# Changes to an antibody Fv against a KEOPS complex subunit

The target is a KEOPS complex subunit from Candidatus Bathyarchaeota.

Target sequence: MGKARFKATIRFEAKNFRVAKAIALSVTPDNLTAPKGLKVKTMAVGRMVVSTVECNKSFETFLSTINDLIVCLQATEKSLRVV

Starting Fv, with VH and VL each numbered sequentially: VH: QVQLQQSGPGLVKPSGTLSLTCAVSGASITEENQLSWVRQSPGRGLEWIGGIFVDGTPYYSPSLKSRVTMSVDQPKNQFSLHLTSVTAADTAVYYCARESIRDEYWGQGTLVTVSS VL: DIQLTQSPSSLSVSVGDRVTITCRASQAIYRNLAWYQQKPGKAPKLLLYAVSIRLSGVPSRFSGSGSGTDFTLTISSLQPEDFATYYCQHEDDVYFFGGGTKVEIK

The two are predicted to dock like this:
């Protein structure tokens, strides 16, 4: 078995590559260190935003991480709509 | 250091095909990149021609869509532009660009003149 | 179609001056607006995207702002290397470029 006990992928299509890129960069932590056993990665692939969560901790930690990621993605998408 | 090197003829006859290739060094072309062509002329300014992804999915400017084809050769780390049925209005400096999440690199530019 | 109108078309400034360049869209747009710098004989260079996000290596004296149809690029203290033409750009399915603003060092 691999290292991840729990894995999820969240994907959605952005309007274009520039929007996908902006979302991916905005949710990619510069100084946020994920705890050991938790890995979150967000990429822009074509016009798709693709987030992957891998967790070796409890299922509760896994779900909490997914919820935090979704909240962050929603906040980022809203800020890109407001100029 | 990532560099984009353009190649292709600088003179094309009217009604011919403009063909340019962009070779990327210092980084690989991946699924996380958009590969673009832009042209610049004194009369038109900067004009985006199109972009393509490594899976072959293109997005072309509507004004050029009927005459433009782009392609990616991922093993050679190159991508190409073909513009058919050219006229004097297509005379411009043509640039390639590789866009990624954190950076954007452009080729050196190629002046293409459409003339008899 | 979205048109981007830049003003001024050119300006003469001194080193150290605060420079403001505007870009007006013909209709309200999302925050997908970018700023490019182009020096003579060189390809354009992306400075900012999503209105205010600087690319790595772009000096902090460059900043962007805007809402609705009006967007600005600000250079807080002009340096000699900032002599260039600046373009705004909006991306939807295609790129829309402004006509440019030439910044000349007085």
């Amino acid at each position: 078995m691999g290292k991840a006990r729990f894995k999820a992928t969240i994907r959605f299509e952005a309007k274009n590559f520039r929007v996908a890129k902006a979302i991916a960069l905005s949710v990619t932590p510069d100084n946020l260190t994920a705890p050991k056993g938790l890995k979150v990665k967000t990429m822009a692939v074509g016009r798709m935003v693709v987030s992957t969560v891998e967790c070796n901790k409890s299922f509760e930690t896994f779900l909490s991480t997914i919820n935090d990621l979704i909240v962050c993605l929603q906040a980022t998408e809203k800020s890109l709509r407001v100029v | 250091q990532v560099q984009l090197q353009q190649s292709g003829p600088g003179l094309v006859k009217p009604s011919g095909t403009l063909s340019l290739t962009c070779a990327v060094s210092g980084a690989s072309i991946t699924e996380e990149n958009q590969l673009s062509w832009v042209r610049q002329s004194p009369g038109r300014g900067l004009e985006w021609i199109g972009g393509i992804f490594v899976d072959g999915t293109p997005y072309y400017s509507p004004s050029l869509k009927s005459r433009v084809t782009m392609s990616v050769d991922q093993p050679k780390n190159q991508f190409s532009l073909h513009l058919t049925s050219v006229t004097a209005a297509d005379t411009a400096v043509y640039y390639c660009a590789r866009e990624s999440i954190r950076d954007e690199y452009w080729g050196q530019g190629t002046l293409v003149t459409v003339s008899s | 179609d979205i048109q981007l109108t830049q003003s001024p078309s050119s300006l003469s400034v001194s080193v150290g001056d605060r420079v403001t360049i505007t870009c007006r869209a013909s209709q309200a747009i999302y925050r997908n607006l970018a700023w490019y710098q182009q020096k003579p004989g060189k390809a354009p260079k992306l400075l900012l995207y999503a209105v205010s996000i600087r690319l790595s290596g772009v000096p902090s004296r460059f900043s962007g702002s805007g809402s609705g149809t009006d967007f600005t690029l600000t250079i807080s203290s002009l340096q000699p290397e900032d002599f260039a033409t600046y373009y705004c750009q909006h991306e939807d399915d295609v790129y829309f470029f402004g006509g440019g603003t030439k910044v000349e060092i007085k």

All structures here, and the effect of every change, are computed predictions rather than measurements.

## VH Y59H/E99Q

The predicted affinity of VH Y59H/E99Q comes out behind that of the starting design. The mutant has a smaller ring in CDR-H2 and one less negative charge in CDR-H3. Neither Fv can be placed reliably on the target, so contacts cannot explain the difference. We keep the starting design.

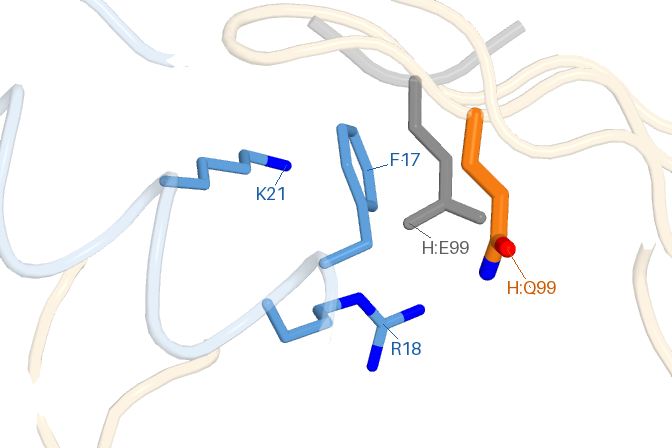
VH E99Q with target F17, R18 and K21, showing the old side chain in gray, the new one in orange and target residues in blue. Throughout, dashed lines are the polar contacts of just the one model drawn; the description keeps to bonds found in a majority of the models.

## VL Y30I

Modelling places VL Y30I about level with the starting design. The isoleucine, in CDR-L1, rests against target R81, but there is no dependable view of the tyrosine to compare it with. The change is not carried forward.

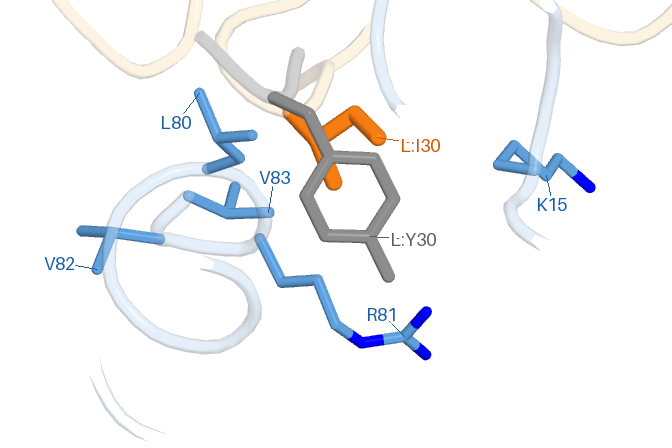
VL Y30I with target K15, L80, R81, V82 and V83.

## VL E91G

Compared with the starting design, VL E91G is predicted to bind better. The Fv now takes a defined position, with the backbone of G91, in CDR-L3, hydrogen-bonded to target N16. Removing the glutamate side chain probably lets the loop approach more closely. This becomes the best design so far.

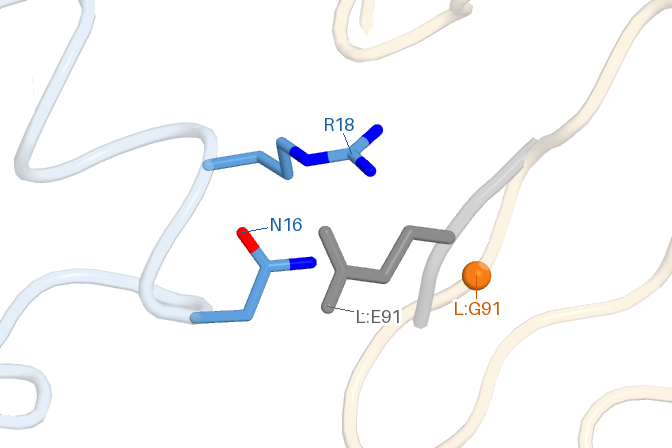
VL E91G with target N16 and R18.

## VH F53W

In the VH F53W mutant, the modelled interaction with the target is weakened. The CDR-H2 phenylalanine lies against target F17 and G46, whereas with tryptophan the Fv has no settled position. Packing against glycine means sitting close to the backbone, so there may be no room for a larger ring. F53 stays.

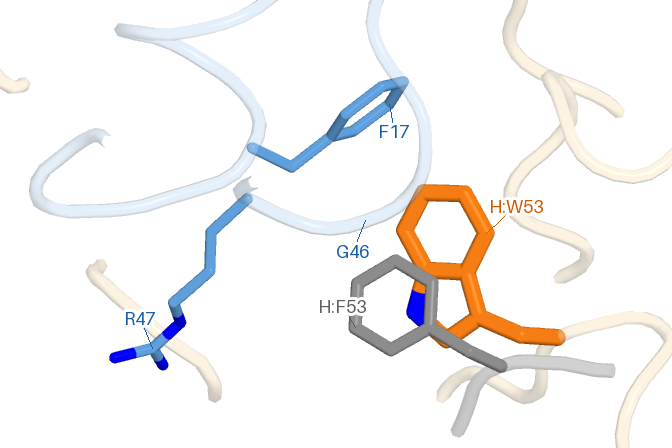
VH F53W with target F17, G46 and R47.

## VL Y95L

In terms of predicted binding, VL Y95L is a step back from the best design so far. The CDR-L3 tyrosine leans on target R18, and with leucine the docking becomes uncertain. A flat aromatic face may suit arginine better than a branched aliphatic group does. We keep the tyrosine.

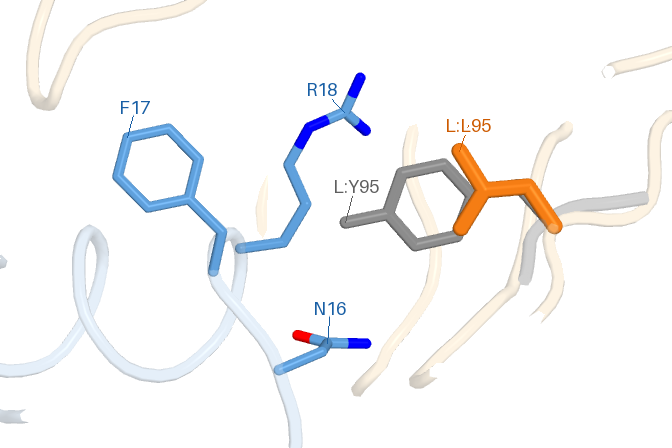
VL Y95L laid onto the earlier design's pose, with target N16, F17 and R18.

## VL A28L/Y95V

The computed affinity of VL A28L/Y95V falls behind that of the best design so far. In CDR-L1, A28 touches target V83, while leucine finds no lasting partner. Valine at VL 95 still meets target R18.

The surrounding contacts shift. Gains include a salt bridge from VH E104 to target K21, but VH E99 leaves target F17, VL Y30 leaves target K15, and VL R31 loses its hydrogen bond to the backbone of target S79. Either change could be responsible, and neither is kept.

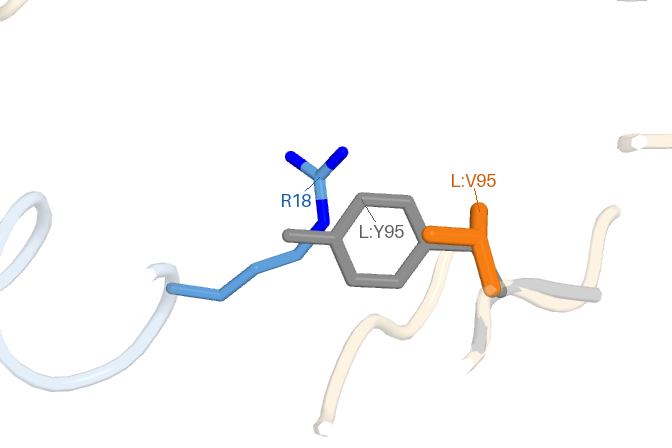
VL Y95V with target R18, the old binder laid onto the new pose.

## VL Y30W/Y95W

The prediction puts VL Y30W/Y95W below the best design so far. VL Y30 contacts target K15, V19, L80 and R81 and hydrogen-bonds to E77, while VL Y95 lies against target R18. With two tryptophans, no clear binding mode emerges. Extra bulk or the missing hydroxyl at VL 30 could be the cause, and both tyrosines stay.

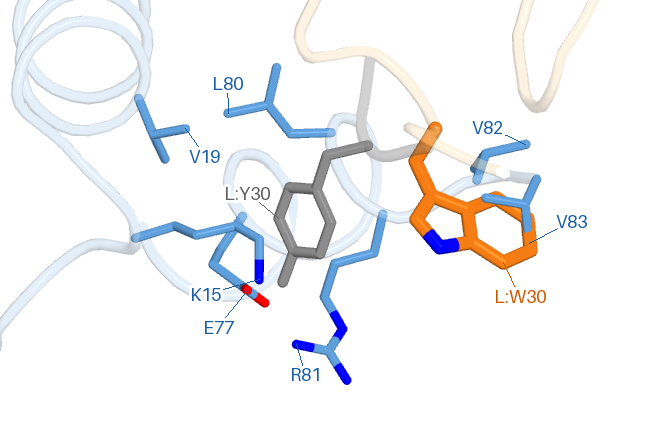
VL Y30W laid onto the earlier design's pose, with target K15, V19, E77, L80 and R81.

## VH S100R

Against the best design so far, VH S100R is predicted to bind far worse. This CDR-H3 serine makes a backbone hydrogen bond to target K21, and the mutant cannot be placed with confidence. Arginine brings a long, positive side chain near that lysine, so crowding and repulsion are both plausible. The change is dropped.

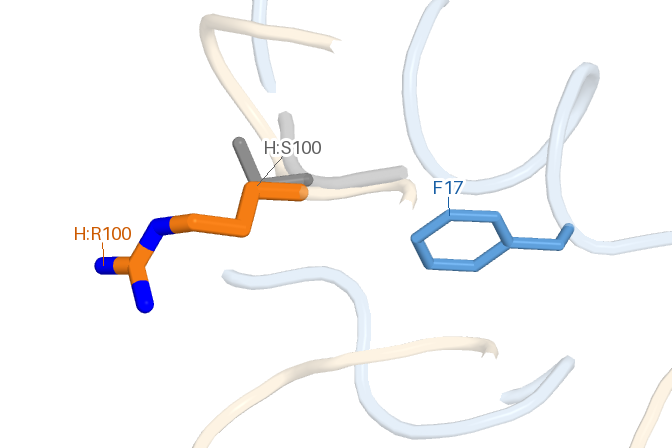
VH S100R laid onto the earlier design's pose, with target F17.

## VH E99Y and VL Y30R

With VH E99Y and VL Y30R, the modelled interaction is greatly weakened. VH E99 sits against target F17 and forms salt bridges with R18 and K21, which tyrosine cannot do. At VL 30, a positive charge replaces a ring lying beside target K15 and R81. The Fv loses its defined position, perhaps because both changes make it more positive opposite a basic surface. Neither is kept.

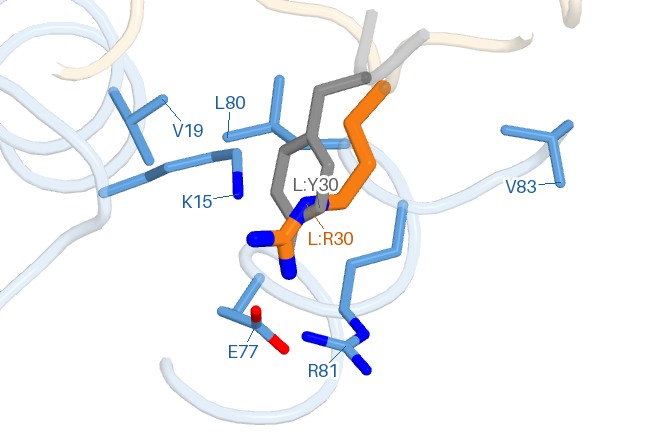
VL Y30R laid onto the earlier design's pose, with target K15, V19, E77, L80 and R81.

## VH I101Y and VL N32Y

For predicted binding, VH I101Y with VL N32Y is a large improvement over the best design so far. In CDR-H3, I101 touches target A24 and L25, whereas tyrosine spans from helical K21 and A24 to strand residues M43 and A44. In CDR-L1, N32 meets only target V19, while tyrosine adds R18, A22 and L80.

Elsewhere, VH E32 reaches target V45, VH Y59 hydrogen-bonds to target R47, and VL I53 meets target S26. Some contacts go, including the salt bridge from VH E99 to target R18. Broader packing probably outweighs these losses, though the credit cannot be divided between the changes. Both are carried forward.

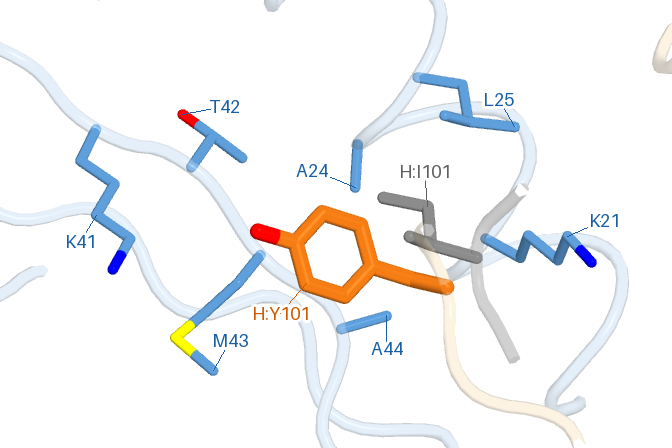
VH I101Y with target K21, A24, L25, M43 and A44.

## VL A28W/L33H/D92N

The expected affinity of VL A28W/L33H/D92N comes out far behind that of the best design so far. Neither residue at VL 28 holds a contact, and histidine at VL 33 loses the leucine's glancing touch on target R18. In CDR-L3, D92 forms a salt bridge with target K15, which asparagine only grazes.

The bonds from VH Y59, VH E99 and VL R31 to target R47, K21 and L80, respectively, also disappear. The lost charge is a natural suspect, but the two CDR-L1 changes could also distort their loop. All three are discarded.

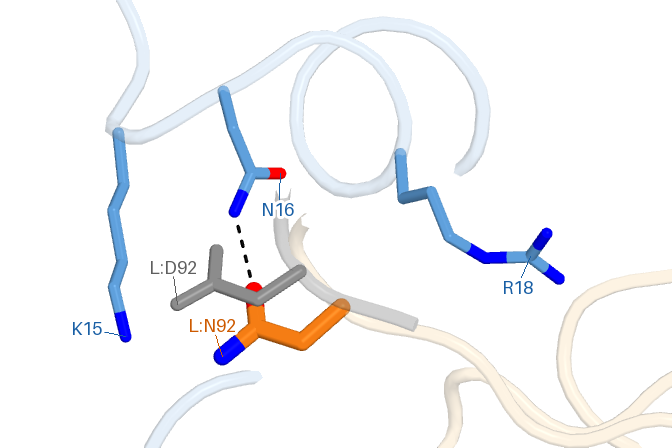
VL D92N with target K15, N16 and R18.

## VH E32D

Modelling ranks VH E32D below the best design so far. Aspartate in this CDR-H1 position keeps the charge and still touches target M43 and V45, but neighbouring VH E31 loses its backbone-to-backbone hydrogen bond with target G46. The shorter side chain may shift the loop, although the contacts offer only a thin explanation. The glutamate stays.

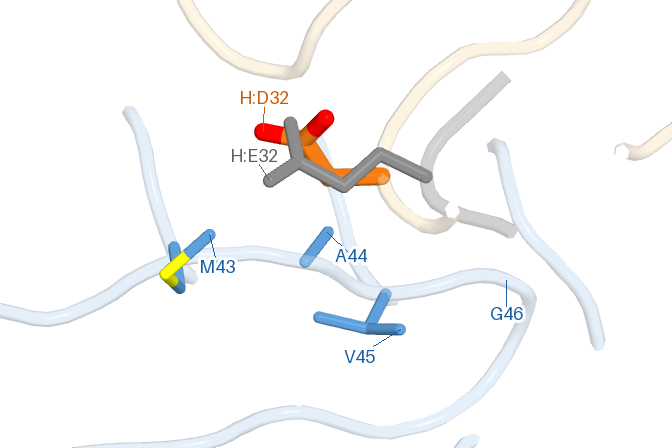
VH E32D with target M43, A44, V45 and G46.

## VH Y101V and VL R31K/Y32V

Relative to the best design so far, VH Y101V with VL R31K/Y32V is predicted to bind better. VH V101 keeps target A24 and A44, gives up K21 and M43, and picks up L25. VL K31 holds target L80 just as arginine does, through packing and a hydrogen bond between backbones. VL V32 lets go of target A22 and L80, keeps R18 and V19, and adds a backbone hydrogen bond to R18.

VL Y30 now settles against target K15 and V19, and VH E99 against target K21, so the compact valines may let their neighbours seat more closely. VH E32 leaves target V45, and the bond from VH E31 to target G46 is lost here too, suggesting it is dispensable. The three changes go forward together, their separate effects unknown.

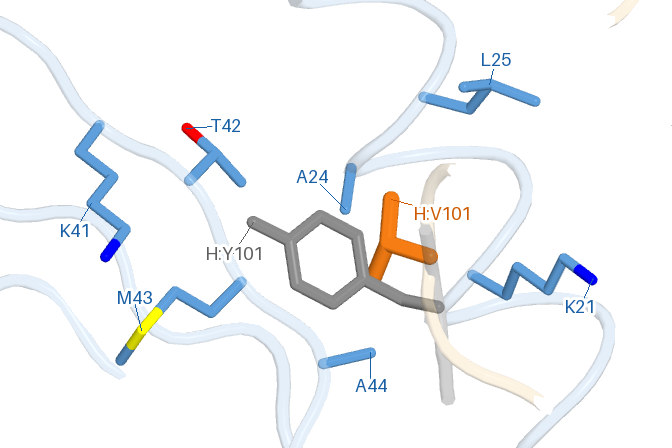
VH Y101V with target K21, A24, L25, M43 and A44.

## VH F53H and VL A28G/G91R

In the mutant combining VH F53H with VL A28G/G91R, the computed interaction is much weaker, and no reliable docking remains. Histidine puts a more polar ring where VH F53 meets target F17 and G46. VL A28 only brushes target V82, so its methyl has little contact to lose. VL G91 skims target N16 and R18, where arginine could be both too large and repelled. The causes cannot be separated, and none of the changes is kept.

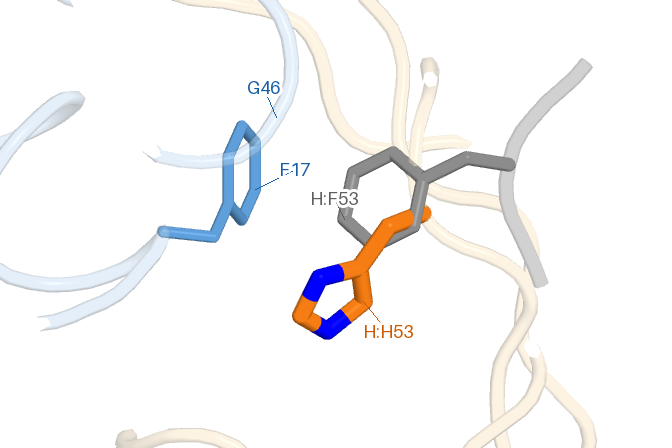
VH F53H laid onto the earlier design's pose, with target F17 and G46.

## VL V32D

In predicted binding, VL V32D is a step backward from the best design so far. Aspartate trades the valine's contacts with target R18 and V19 for a salt bridge to K15 and a hydrogen bond to N16. VH E99 and E104 also gain salt bridges to target R18.

However, VL Y30 comes away from target V19 and L80, and VL K31 loses its backbone bond to target L80. Extra charge pairs apparently do not repay the loss of close CDR-L1 packing, so valine stays.

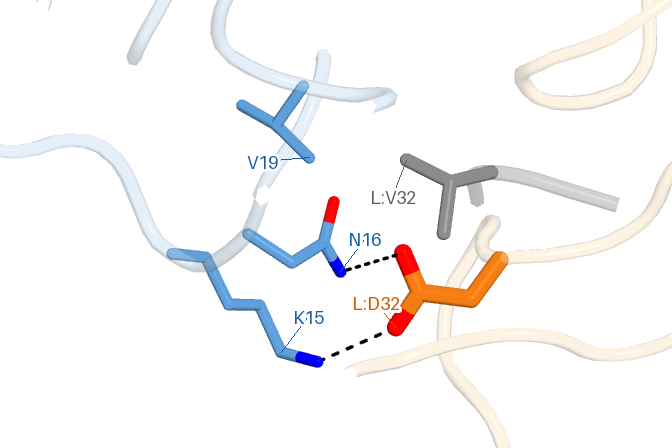
VL V32D with target K15, N16 and V19, the old binder laid onto the new pose.

## VH E32L/R102A and VL Y95R

The predicted affinity of VH E32L/R102A with VL Y95R comes out far behind that of the best design so far. Before the changes, VH E32 rests on target M43, VH R102 in CDR-H3 on target T28, and VL Y95 on target R18. Afterwards, the Fv has no well-defined position. Leucine removes a negative charge, alanine is probably too short to reach target T28, and arginine at VL 95 may be repelled by target R18. Any of these could contribute, and all three changes are dropped.

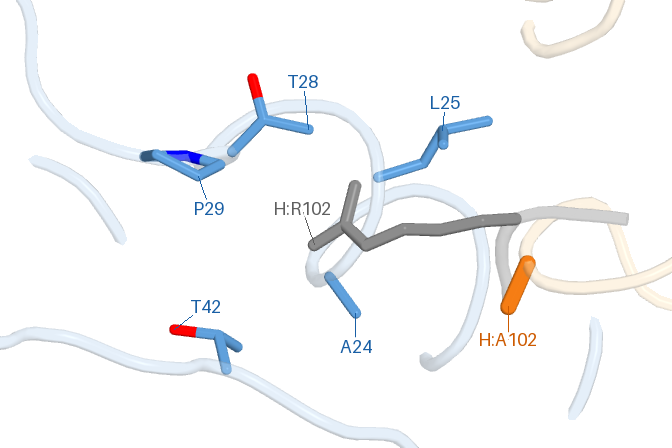
VH R102A laid onto the earlier design's pose, with target A24, L25, T28, P29 and T42.

## The design with VH I101V and VL R31K/N32V/E91G

The best design overall carries VH I101V and VL R31K/N32V/E91G. It is predicted to bind far better than the start, with a confidently modelled interface.

Final sequence: VH: QVQLQQSGPGLVKPSGTLSLTCAVSGASITEENQLSWVRQSPGRGLEWIGGIFVDGTPYYSPSLKSRVTMSVDQPKNQFSLHLTSVTAADTAVYYCARESVRDEYWGQGTLVTVSS VL: DIQLTQSPSSLSVSVGDRVTITCRASQAIYKVLAWYQQKPGKAPKLLLYAVSIRLSGVPSRFSGSGSGTDFTLTISSLQPEDFATYYCQHGDDVYFFGGGTKVEIK

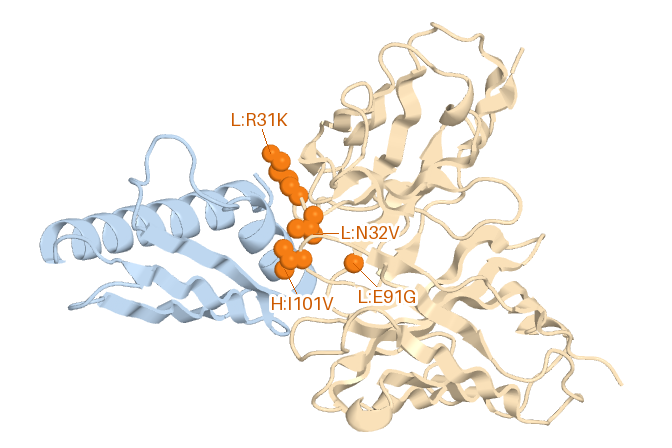
The whole final complex, with the target in pale blue, the binder in pale orange and side chains that differ from the start as orange spheres.

## What this target wants from a binder

The predictions favor a binder that covers the target helix from F17 to S26 and reaches both the M43 to R47 stretch and the area around L80. Acidic side chains belong where they meet basic ones without disturbing the packing: VH E99 at target K21, VL D92 at target K15 and VL D93 at target R47.

Aromatic rings supply much of that packing. The models favor phenylalanine at VH 53 against target F17 and G46, and tyrosine at VL 95 against target R18. Framework VL Y49 lies along the helix, and VL Y30 bridges target V19 and L80, though isoleucine does about as well there in the starting background.

At VH 101 and VL 32, the predictions favor uncharged side chains that pack well. The tyrosine pair brings a large gain, and the valine pair, together with VL K31, does better still. At VL 91, beside target N16 and R18, they favor glycine.

On the same evidence, avoid arginine at VH 100, tryptophan at VH 53, leucine at VL 95 and aspartate at position 32 of either chain. Removing the acids at VH 32, VH 99 or VL 92, or adding arginine at VL 30, 91 or 95, also looks unfavorable, although those changes appear only in combination with others.